Designing a minibinder for a halobacterial DUF7344 protein

The starting design is a 94-residue minibinder that lays its fourth helix across its target, a DUF7344 domain-containing protein from Halobacteria. The binder's first and third helices and its loops add further contacts. All structures and binding outcomes here are predicted by computation rather than measured.

Target sequence: MESDEHVSVDDIFEGLSHNRRRLALQYFKQYENPIELDDLAERIARWEQTPTAVPAEVEVEAVRTALHRTHLPKLDELGFIEYQSEREAILTNNARITAAMENAIIVVGFLYDEPAGDDD

Starting binder sequence: DPYLVDDDLKKLIRAHLKNEMKDLAKAVGMTEKDVEEFLDRVLKNAKTLDDVFEGFRKEVAKIASKRSGTTGKRLKILAEFILDILNAYVRALN

The predicted pose of the binder on its target:
């Protein structure tokens, strides 16, 4: 929806709570649209290994399946991407991703500055 | 196999982490001196990249424990993102 009903802070942090979604967002900062599912899956699988390891093909396919079925739809719901599932192509909205990350940091800072007061 | 971090790599990691944690550190009230001391504790005795990651997580957990569970969890999630970026940076060096 572009009526601009905000994704909640809870939704943002739930979206960031899985390593594969965080790795996808890191990939999106480095690569131009459109992004292909297979390229993303390979890079995430590599990033999940130690720096010198190469992922097995079965491991890349497991990442690809999880991205297709779960993680890309979730990032789409957050408005961070448009996932064109039939084409297996991703159009990123890096301005929205950046704004959400800035907001997440601001919220953490505000809540962190709040002492456990007398009303707790 | 462990990925070893010598003194030269530690300097690169330090500069990278300092830059990447800048906004979060400010948000939680860390001064520049606090950040330098934080990075000293993370890196001083680290011998492998895993040591750096676990040291970073340990220091973040101390900061996170000073607030509610939800706020602490959110801080840890943002810290994990910083570590994901470090992982990508180190891979680019190889």
């Amino acid at each position: 929806m572009e009526s601009d009903e905000h994704v909640s802070v809870d939704d943002i942090f739930e979206g960031l709570s899985h390593n594969r979604r965080r790795l996808a967002l890191q990939y999106f900062k480095q690569y131009e649209n459109p992004i292909e599912l297979d390229d993303l899956a390979e890079r995430i699988a590599r990033w999940e290994q130690t720096p010198t390891a190469v992922p097995a093909e079965v491991e890349v396919e497991a990442v690809r399946t999880a991205l297709h079925r779960t993680h890309l739809p979730k990032l789409d719901e957050l408005g961070f991407i448009e996932y064109q599932s039939e084409r297996e192509a991703i159009l990123t909205n890096n301005a929205r991703i950046t704004a959400a990350m800035e907001n997440a940091i601001i919220v953490v800072g505000f809540l962190y500055d709040e002492p456990a007061g007398d009303d707790d | 196999d462990p990925y070893l971090v010598d003194d030269d790599l530690k300097k690169l990691i330090r500069a990278h982490l300092k830059n990447e944690m800048k906004d979060l550190a400010k948000a939680v009230g860390m001064t520049e001196k606090d950040v330098e001391e934080f990075l000293d504790r993370v890196l001083k005795n680290a011998k492998t990249l895993d040591d750096v990651f676990e040291g970073f997580r340990k220091e973040v957990a101390k900061i996170a424990s000073k607030r509610s569970g939800t706020t602490g969890k959110r801080l840890k999630i943002l810290a994990e993102f910083i570590l994901d970026i470090l992982n990508a940076y180190v891979r680019a060096l190889n």

Each candidate makes one edit to the current lead, the best binder so far, beginning with the starting design.

1. Is R74I, in helix 4, a predicted upgrade? Result: No, a large downgrade. Binder Arg74 forms a salt bridge with target Asp10 and rests against Phe13. With isoleucine, no reliable bound arrangement emerges, perhaps because this short, branched side chain can neither reach as far nor hydrogen-bond to Asp10.

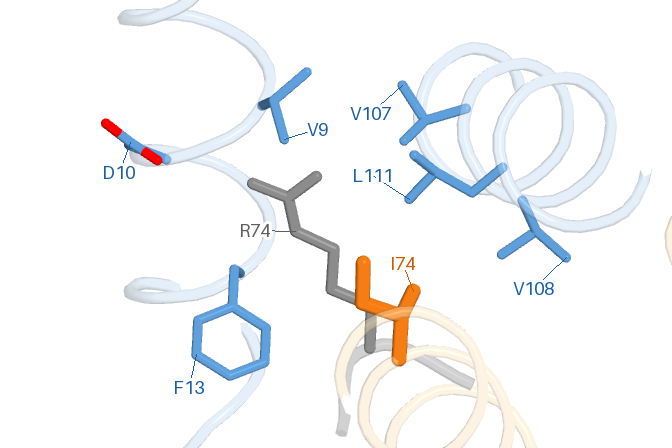
R74I, with the old side chain gray, the new one orange, and target residues including Asp10 and Phe13 blue. Dashes in these pictures mark polar contacts in a single prediction; some don't hold up in repeat predictions, and the text doesn't count them.

2. Is F81Q, in helix 4, predicted to improve on the current lead? Result: No, a big step backward. Binder Phe81 lies against target Arg22 and Met101, whereas the glutamine candidate cannot be placed with confidence. A polar amide probably substitutes poorly for the broad, nonpolar ring.

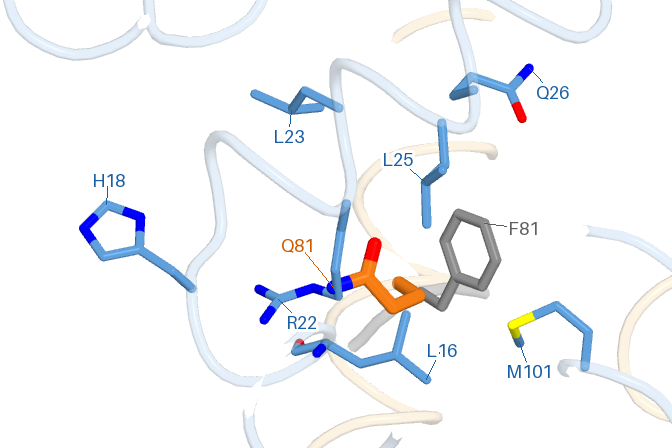
F81Q overlaid on the earlier pose, near target Arg22 and Met101.

3. How is D23V, in helix 1, expected to affect binding? Result: Likely much impaired. Both side chains touch target Ile105, but contacts shift elsewhere: binder Leu49 leaves target Pro51 and binder Leu78 leaves target Ala104, while binder Leu75 gains target Tyr112. These shifts do not clearly explain so large a drop.

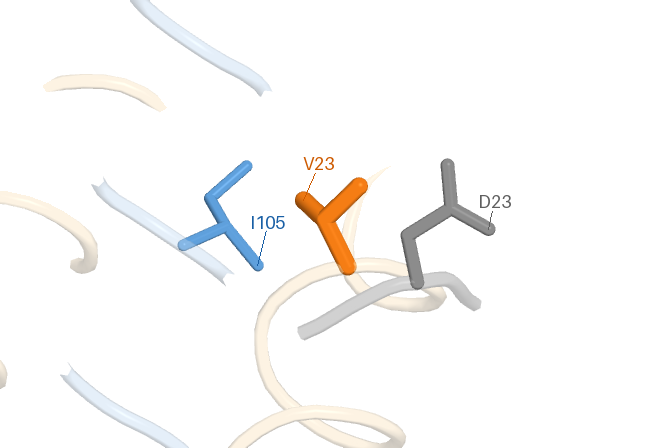
D23V beside target Ile105.

4. True or false: A88V, in helix 4, strengthens predicted binding? Result: True, greatly, and this candidate becomes the current lead. Binder Ala88 touches only target Trp47, while valine also reaches Gln26. Binder Phe81 now meets that glutamine too. The added methyl groups plausibly fill space that alanine leaves empty.

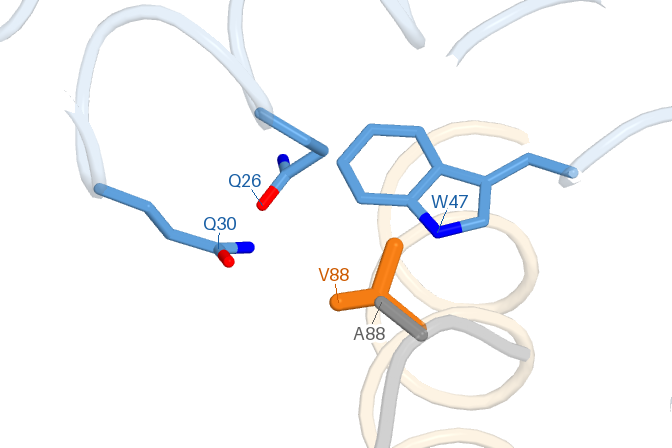
A88V with target Gln26, Gln30 and Trp47.

5. Is the loop edit R67Y favourable or unfavourable for predicted binding? Result: Strongly unfavourable. Tyrosine stays against target Tyr112 but lacks arginine's hydrogen bond to its backbone, and binder Ile63 loses its hold on the same residue. The stiff, bulky ring may crowd this corner.

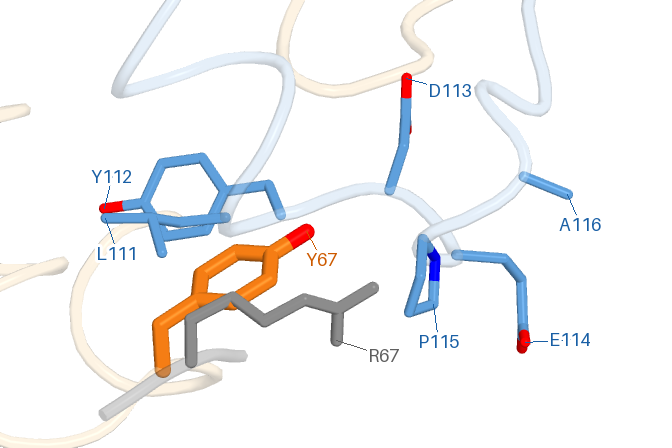
R67Y near target Tyr112 and Glu114.

6. Is R91L, in helix 4, an expected upgrade? Result: No, more of a sidegrade, so the current lead stays. Binder Arg91 hydrogen-bonds to the backbone of target Arg46, Trp47 and Gln49. Leucine gives up those bonds but preserves the packing against target Trp47 and Pro51, which appears sufficient here.

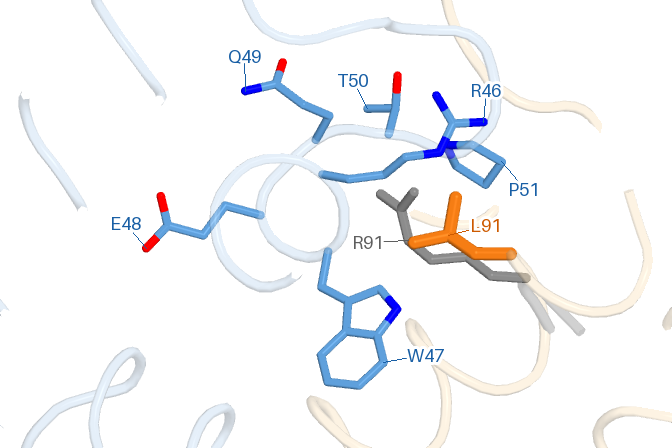
R91L near target Arg46, Trp47 and Pro51.

7. Is R74Y, in helix 4, predicted to be an improvement? Result: No, roughly equal. Tyrosine replaces the salt bridge to target Asp10 with a hydrogen bond, keeps Phe13, and adds Val9 and Leu111. Set beside R74I, this suggests that reach and a polar tip matter more than positive charge.

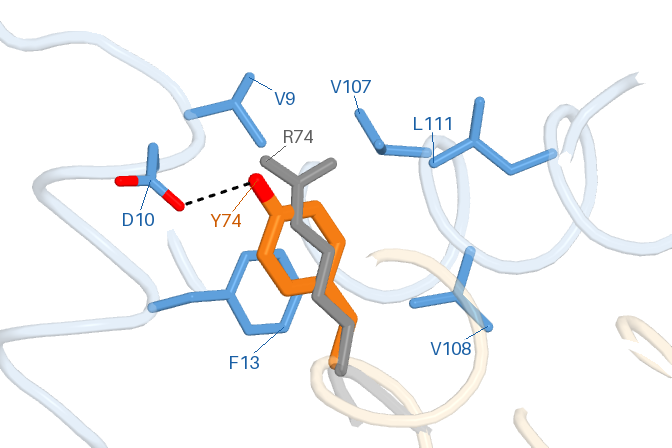
R74Y among target Val9, Asp10, Phe13 and Leu111.

8. What is the expected binding outcome of N87D, in helix 4? Result: Likely impaired. Binder Asn87 hydrogen-bonds to the backbone of target Trp47. Aspartate only grazes that residue, and binder Val88 loses target Gln26. A carboxylate cannot donate a hydrogen bond and probably offers little packing in exchange.

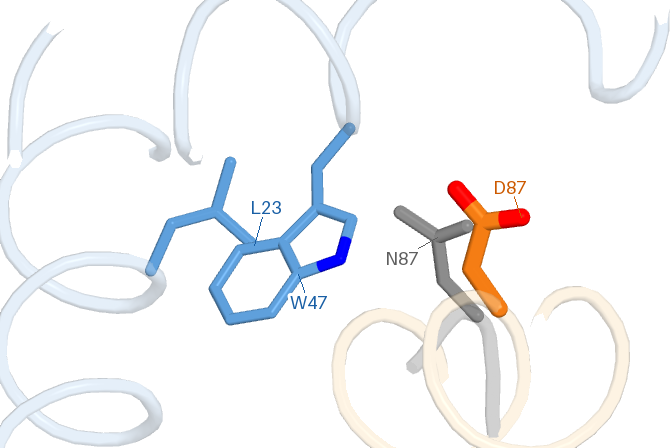
N87D beside target Leu23 and Trp47.

9. True or false: V28I, in helix 1, strengthens modelled binding? Result: False; it is essentially unchanged. Either side chain leans on target Tyr112, so the extra carbon finds no new partner. Binder Asp23 slips off target Ile105 and binder Ile63 loses its backbone hydrogen bond, at no evident net cost.

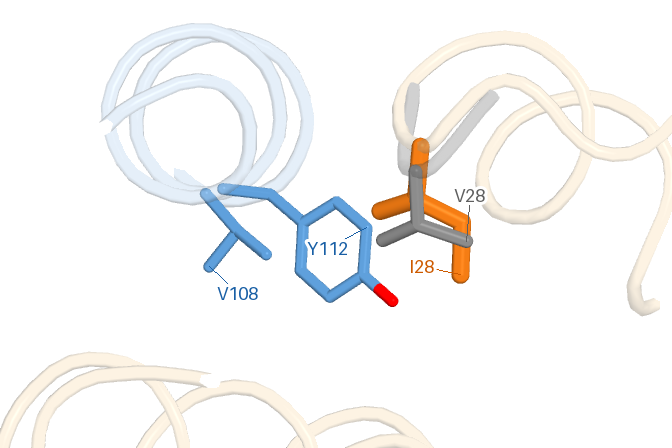
V28I with target Val108 and Tyr112.

10. Is A27S, in helix 1, predicted to be favourable or unfavourable? Result: Neither; it looks neutral. Alanine and serine alike just brush target Ile105 and Gly109, so the added hydroxyl seems to have little to gain or disturb.

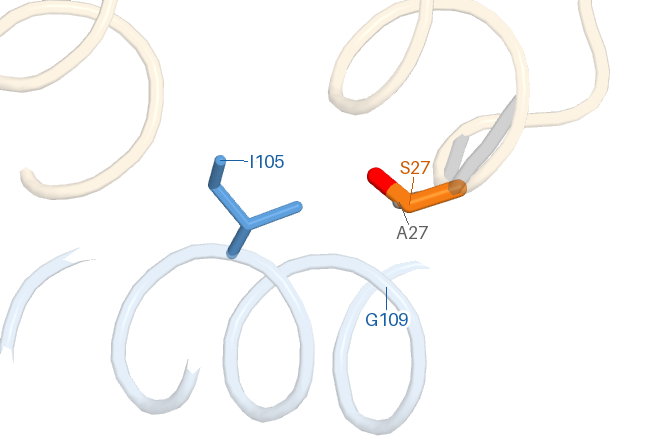
A27S near target Ile105 and Gly109.

11. Is I63P, in helix 3, a predicted upgrade? Result: No, a steep downgrade. Binder Ile63 holds target Tyr112 through packing and a backbone hydrogen bond. Proline makes no lasting target contact, and losses extend to binder Thr71, Asp84 and Arg91. Its ring probably distorts the helix, unsettling the wider interface.

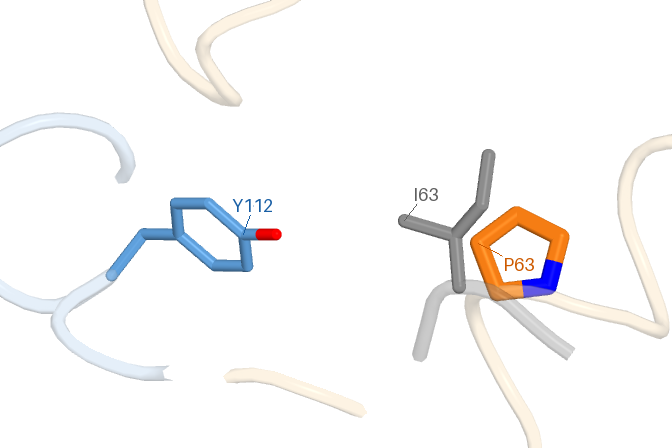
I63P beside target Tyr112.

12. Is the loop edit R67N expected to improve on the current lead? Result: No, about equal. Asparagine gives up the hydrogen bond to the backbone of target Tyr112 but still touches that residue, and binder Leu75 joins it there. The bond thus looks dispensable, pointing to ring shape or bulk as the trouble with R67Y.

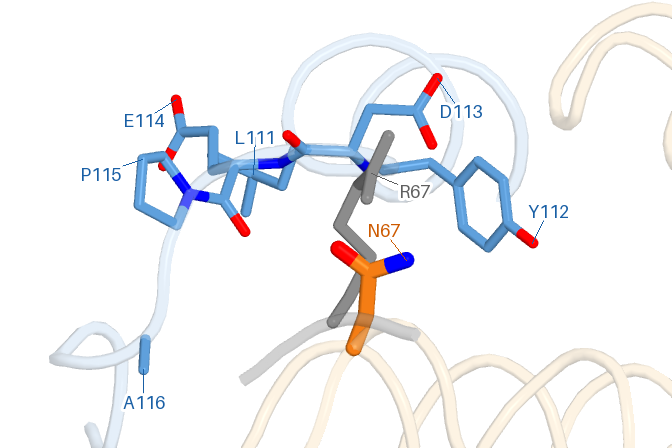
R67N near target Tyr112 and Glu114.

13. How is D84W, in helix 4, expected to affect binding? Result: Likely severely impaired. Binder Asp84 forms a salt bridge with target Arg22 and nestles against Leu23. Tryptophan yields no trustworthy model of the complex. Lost charge pairing, excess bulk or both could be responsible.

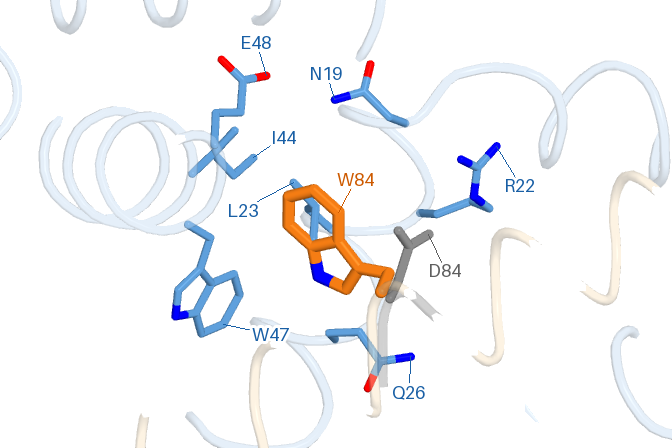
D84W overlaid on the earlier pose, near target Arg22, Leu23 and Trp47.

14. True or false: N94L, at the binder's C-terminus, strengthens predicted binding? Result: False; it hardly changes. Asparagine skims target Pro51, while leucine settles against it. The nonpolar pairing is reasonable, but a potentially mobile chain end may contribute little.

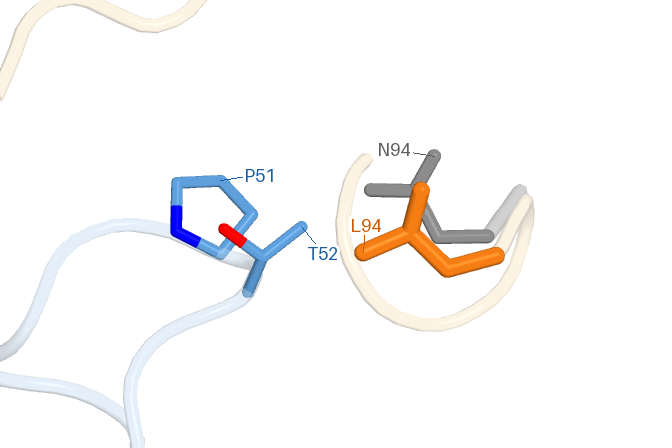
N94L with target Pro51 and Thr52.

15. Is I85S, in helix 4, favourable or unfavourable for modelled binding? Result: Favourable, and Ser85 joins Val88 in the current lead. Both isoleucine and serine make only glancing contact with target Gln26. The gains lie elsewhere: binder Glu20 forms a salt bridge with target Lys29, while target Gln26 gains a backbone hydrogen bond with binder Phe81 and packing with binder Asp84. A smaller side chain may let these neighbours settle closer.

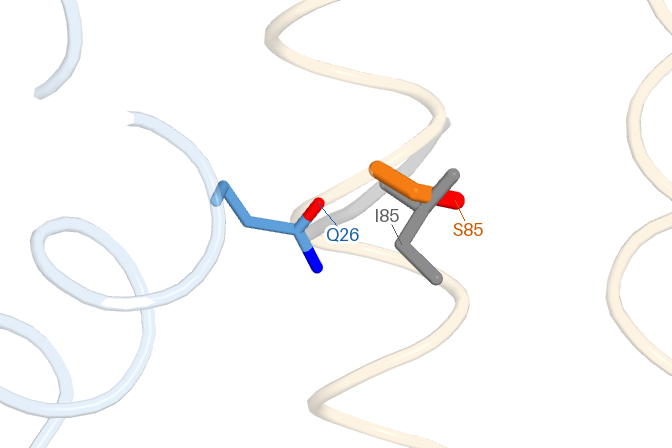
I85S beside target Gln26.

16. Is S85A, at the same position, an expected upgrade? Result: No, a sidegrade, and serine stays. Alanine likewise scarcely meets target Gln26. Binder Glu20 loses its salt bridge and binder Val88 leaves target Gln26, while binder Thr71 gains a hydrogen bond to target Asp119. The tie suggests that small size matters more than serine's hydroxyl.

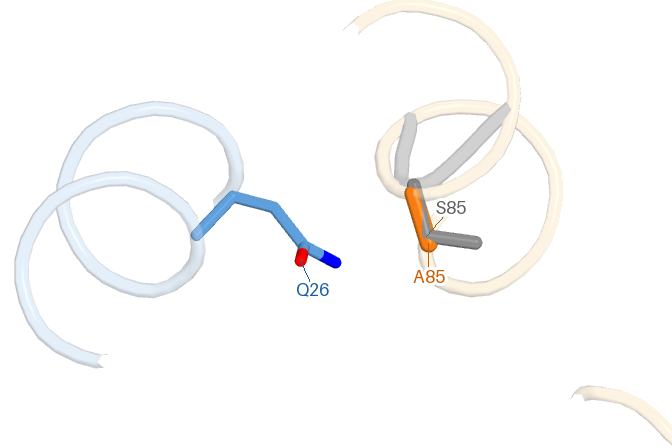
S85A beside target Gln26.

17. Is L24R, in helix 1, predicted to be an improvement? Result: No, a long step backward. Binder Leu24 lies at the fringe of target Ile105 and Val108. Arginine presses on Ile105, but binder Asp23 loses that contact, and binder Val28 and Ile63 loosen their grip on target Tyr112. A long, charged side chain in nonpolar surroundings may shift the helix.

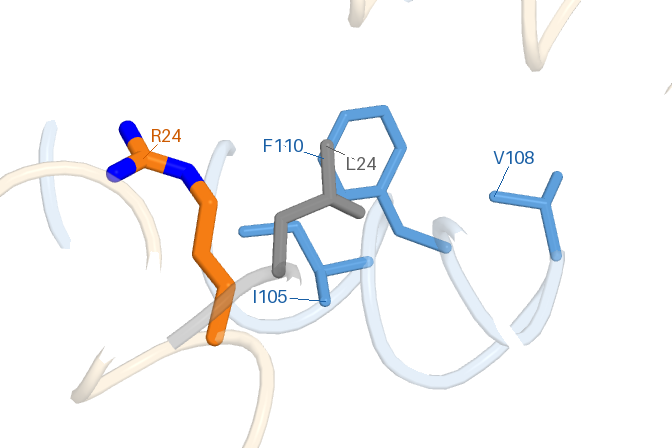
L24R near target Ile105, Val108 and Phe110.

18. What is the expected binding outcome of T71G, in helix 4? Result: Likely comparable to the current lead. Glycine largely surrenders threonine's packing against target Leu111 and Tyr112, and binder Asp23 and Ile63 also lose packing. New contacts with target Tyr112, a backbone hydrogen bond from binder Ala64 and packing from binder Leu75, may compensate.

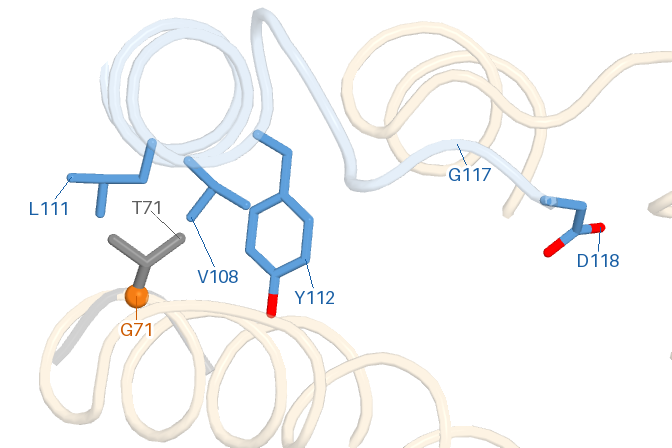
T71G near target Leu111 and Tyr112.

19. True or false: N87M, in helix 4, strengthens computed binding? Result: False; it stays about the same. Methionine trades the hydrogen bond to the backbone of target Trp47 for packing against that residue, a substitute that aspartate apparently cannot supply. Binder Val28 and Ile63 lose target Tyr112, suggesting that those contacts are not essential in themselves.

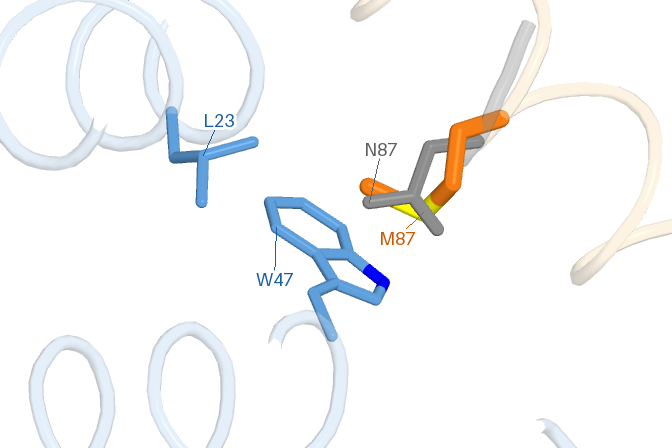
N87M beside target Leu23 and Trp47.

The best design overall is candidate 15, which carries A88V and I85S. It has a confidently modelled interface and is predicted to bind far better than the starting design.

Final binder sequence: DPYLVDDDLKKLIRAHLKNEMKDLAKAVGMTEKDVEEFLDRVLKNAKTLDDVFEGFRKEVAKIASKRSGTTGKRLKILAEFILDSLNVYVRALN

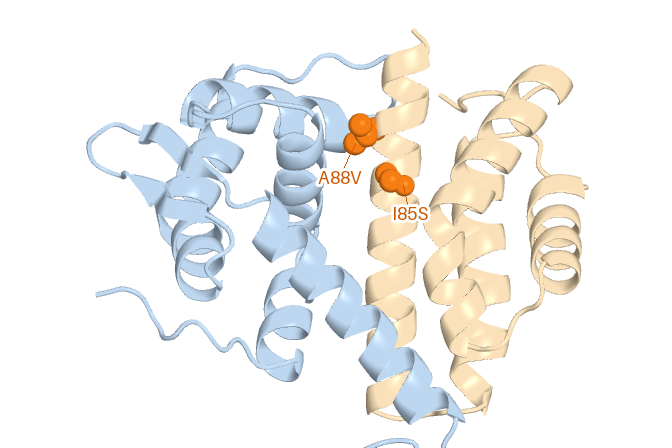
The final complex, with the target pale blue, the binder pale orange, and the A88V and I85S side chains as orange spheres.

The predictions favour a binder whose fourth helix carries the interface. Binder position 74 suits a long side chain that covers target Phe13 and bonds to Asp10, as arginine and tyrosine do. Binder Phe81 supplies a nonpolar face for target Arg22 and Met101, and binder Asp84 a compact acidic partner for that arginine. Binder Leu75, Ile77 and Leu78 cover the nonpolar patch around target Phe13 and Val108, though no candidate tests them.

Near target Gln26 and Trp47, the models prefer valine to alanine at binder position 88, and a small residue at 85. Binder position 87 can either hydrogen-bond or pack, and 91 accepts arginine or leucine. Around target Tyr112, individual contacts appear exchangeable.

The binder changes that the predictions disfavour are a short nonpolar residue at 74, a polar amide at 81, bulky rings at 67 or 84, and an acid at 87. In the supporting helices, they also argue against valine at 23, arginine at 24 and proline at 63.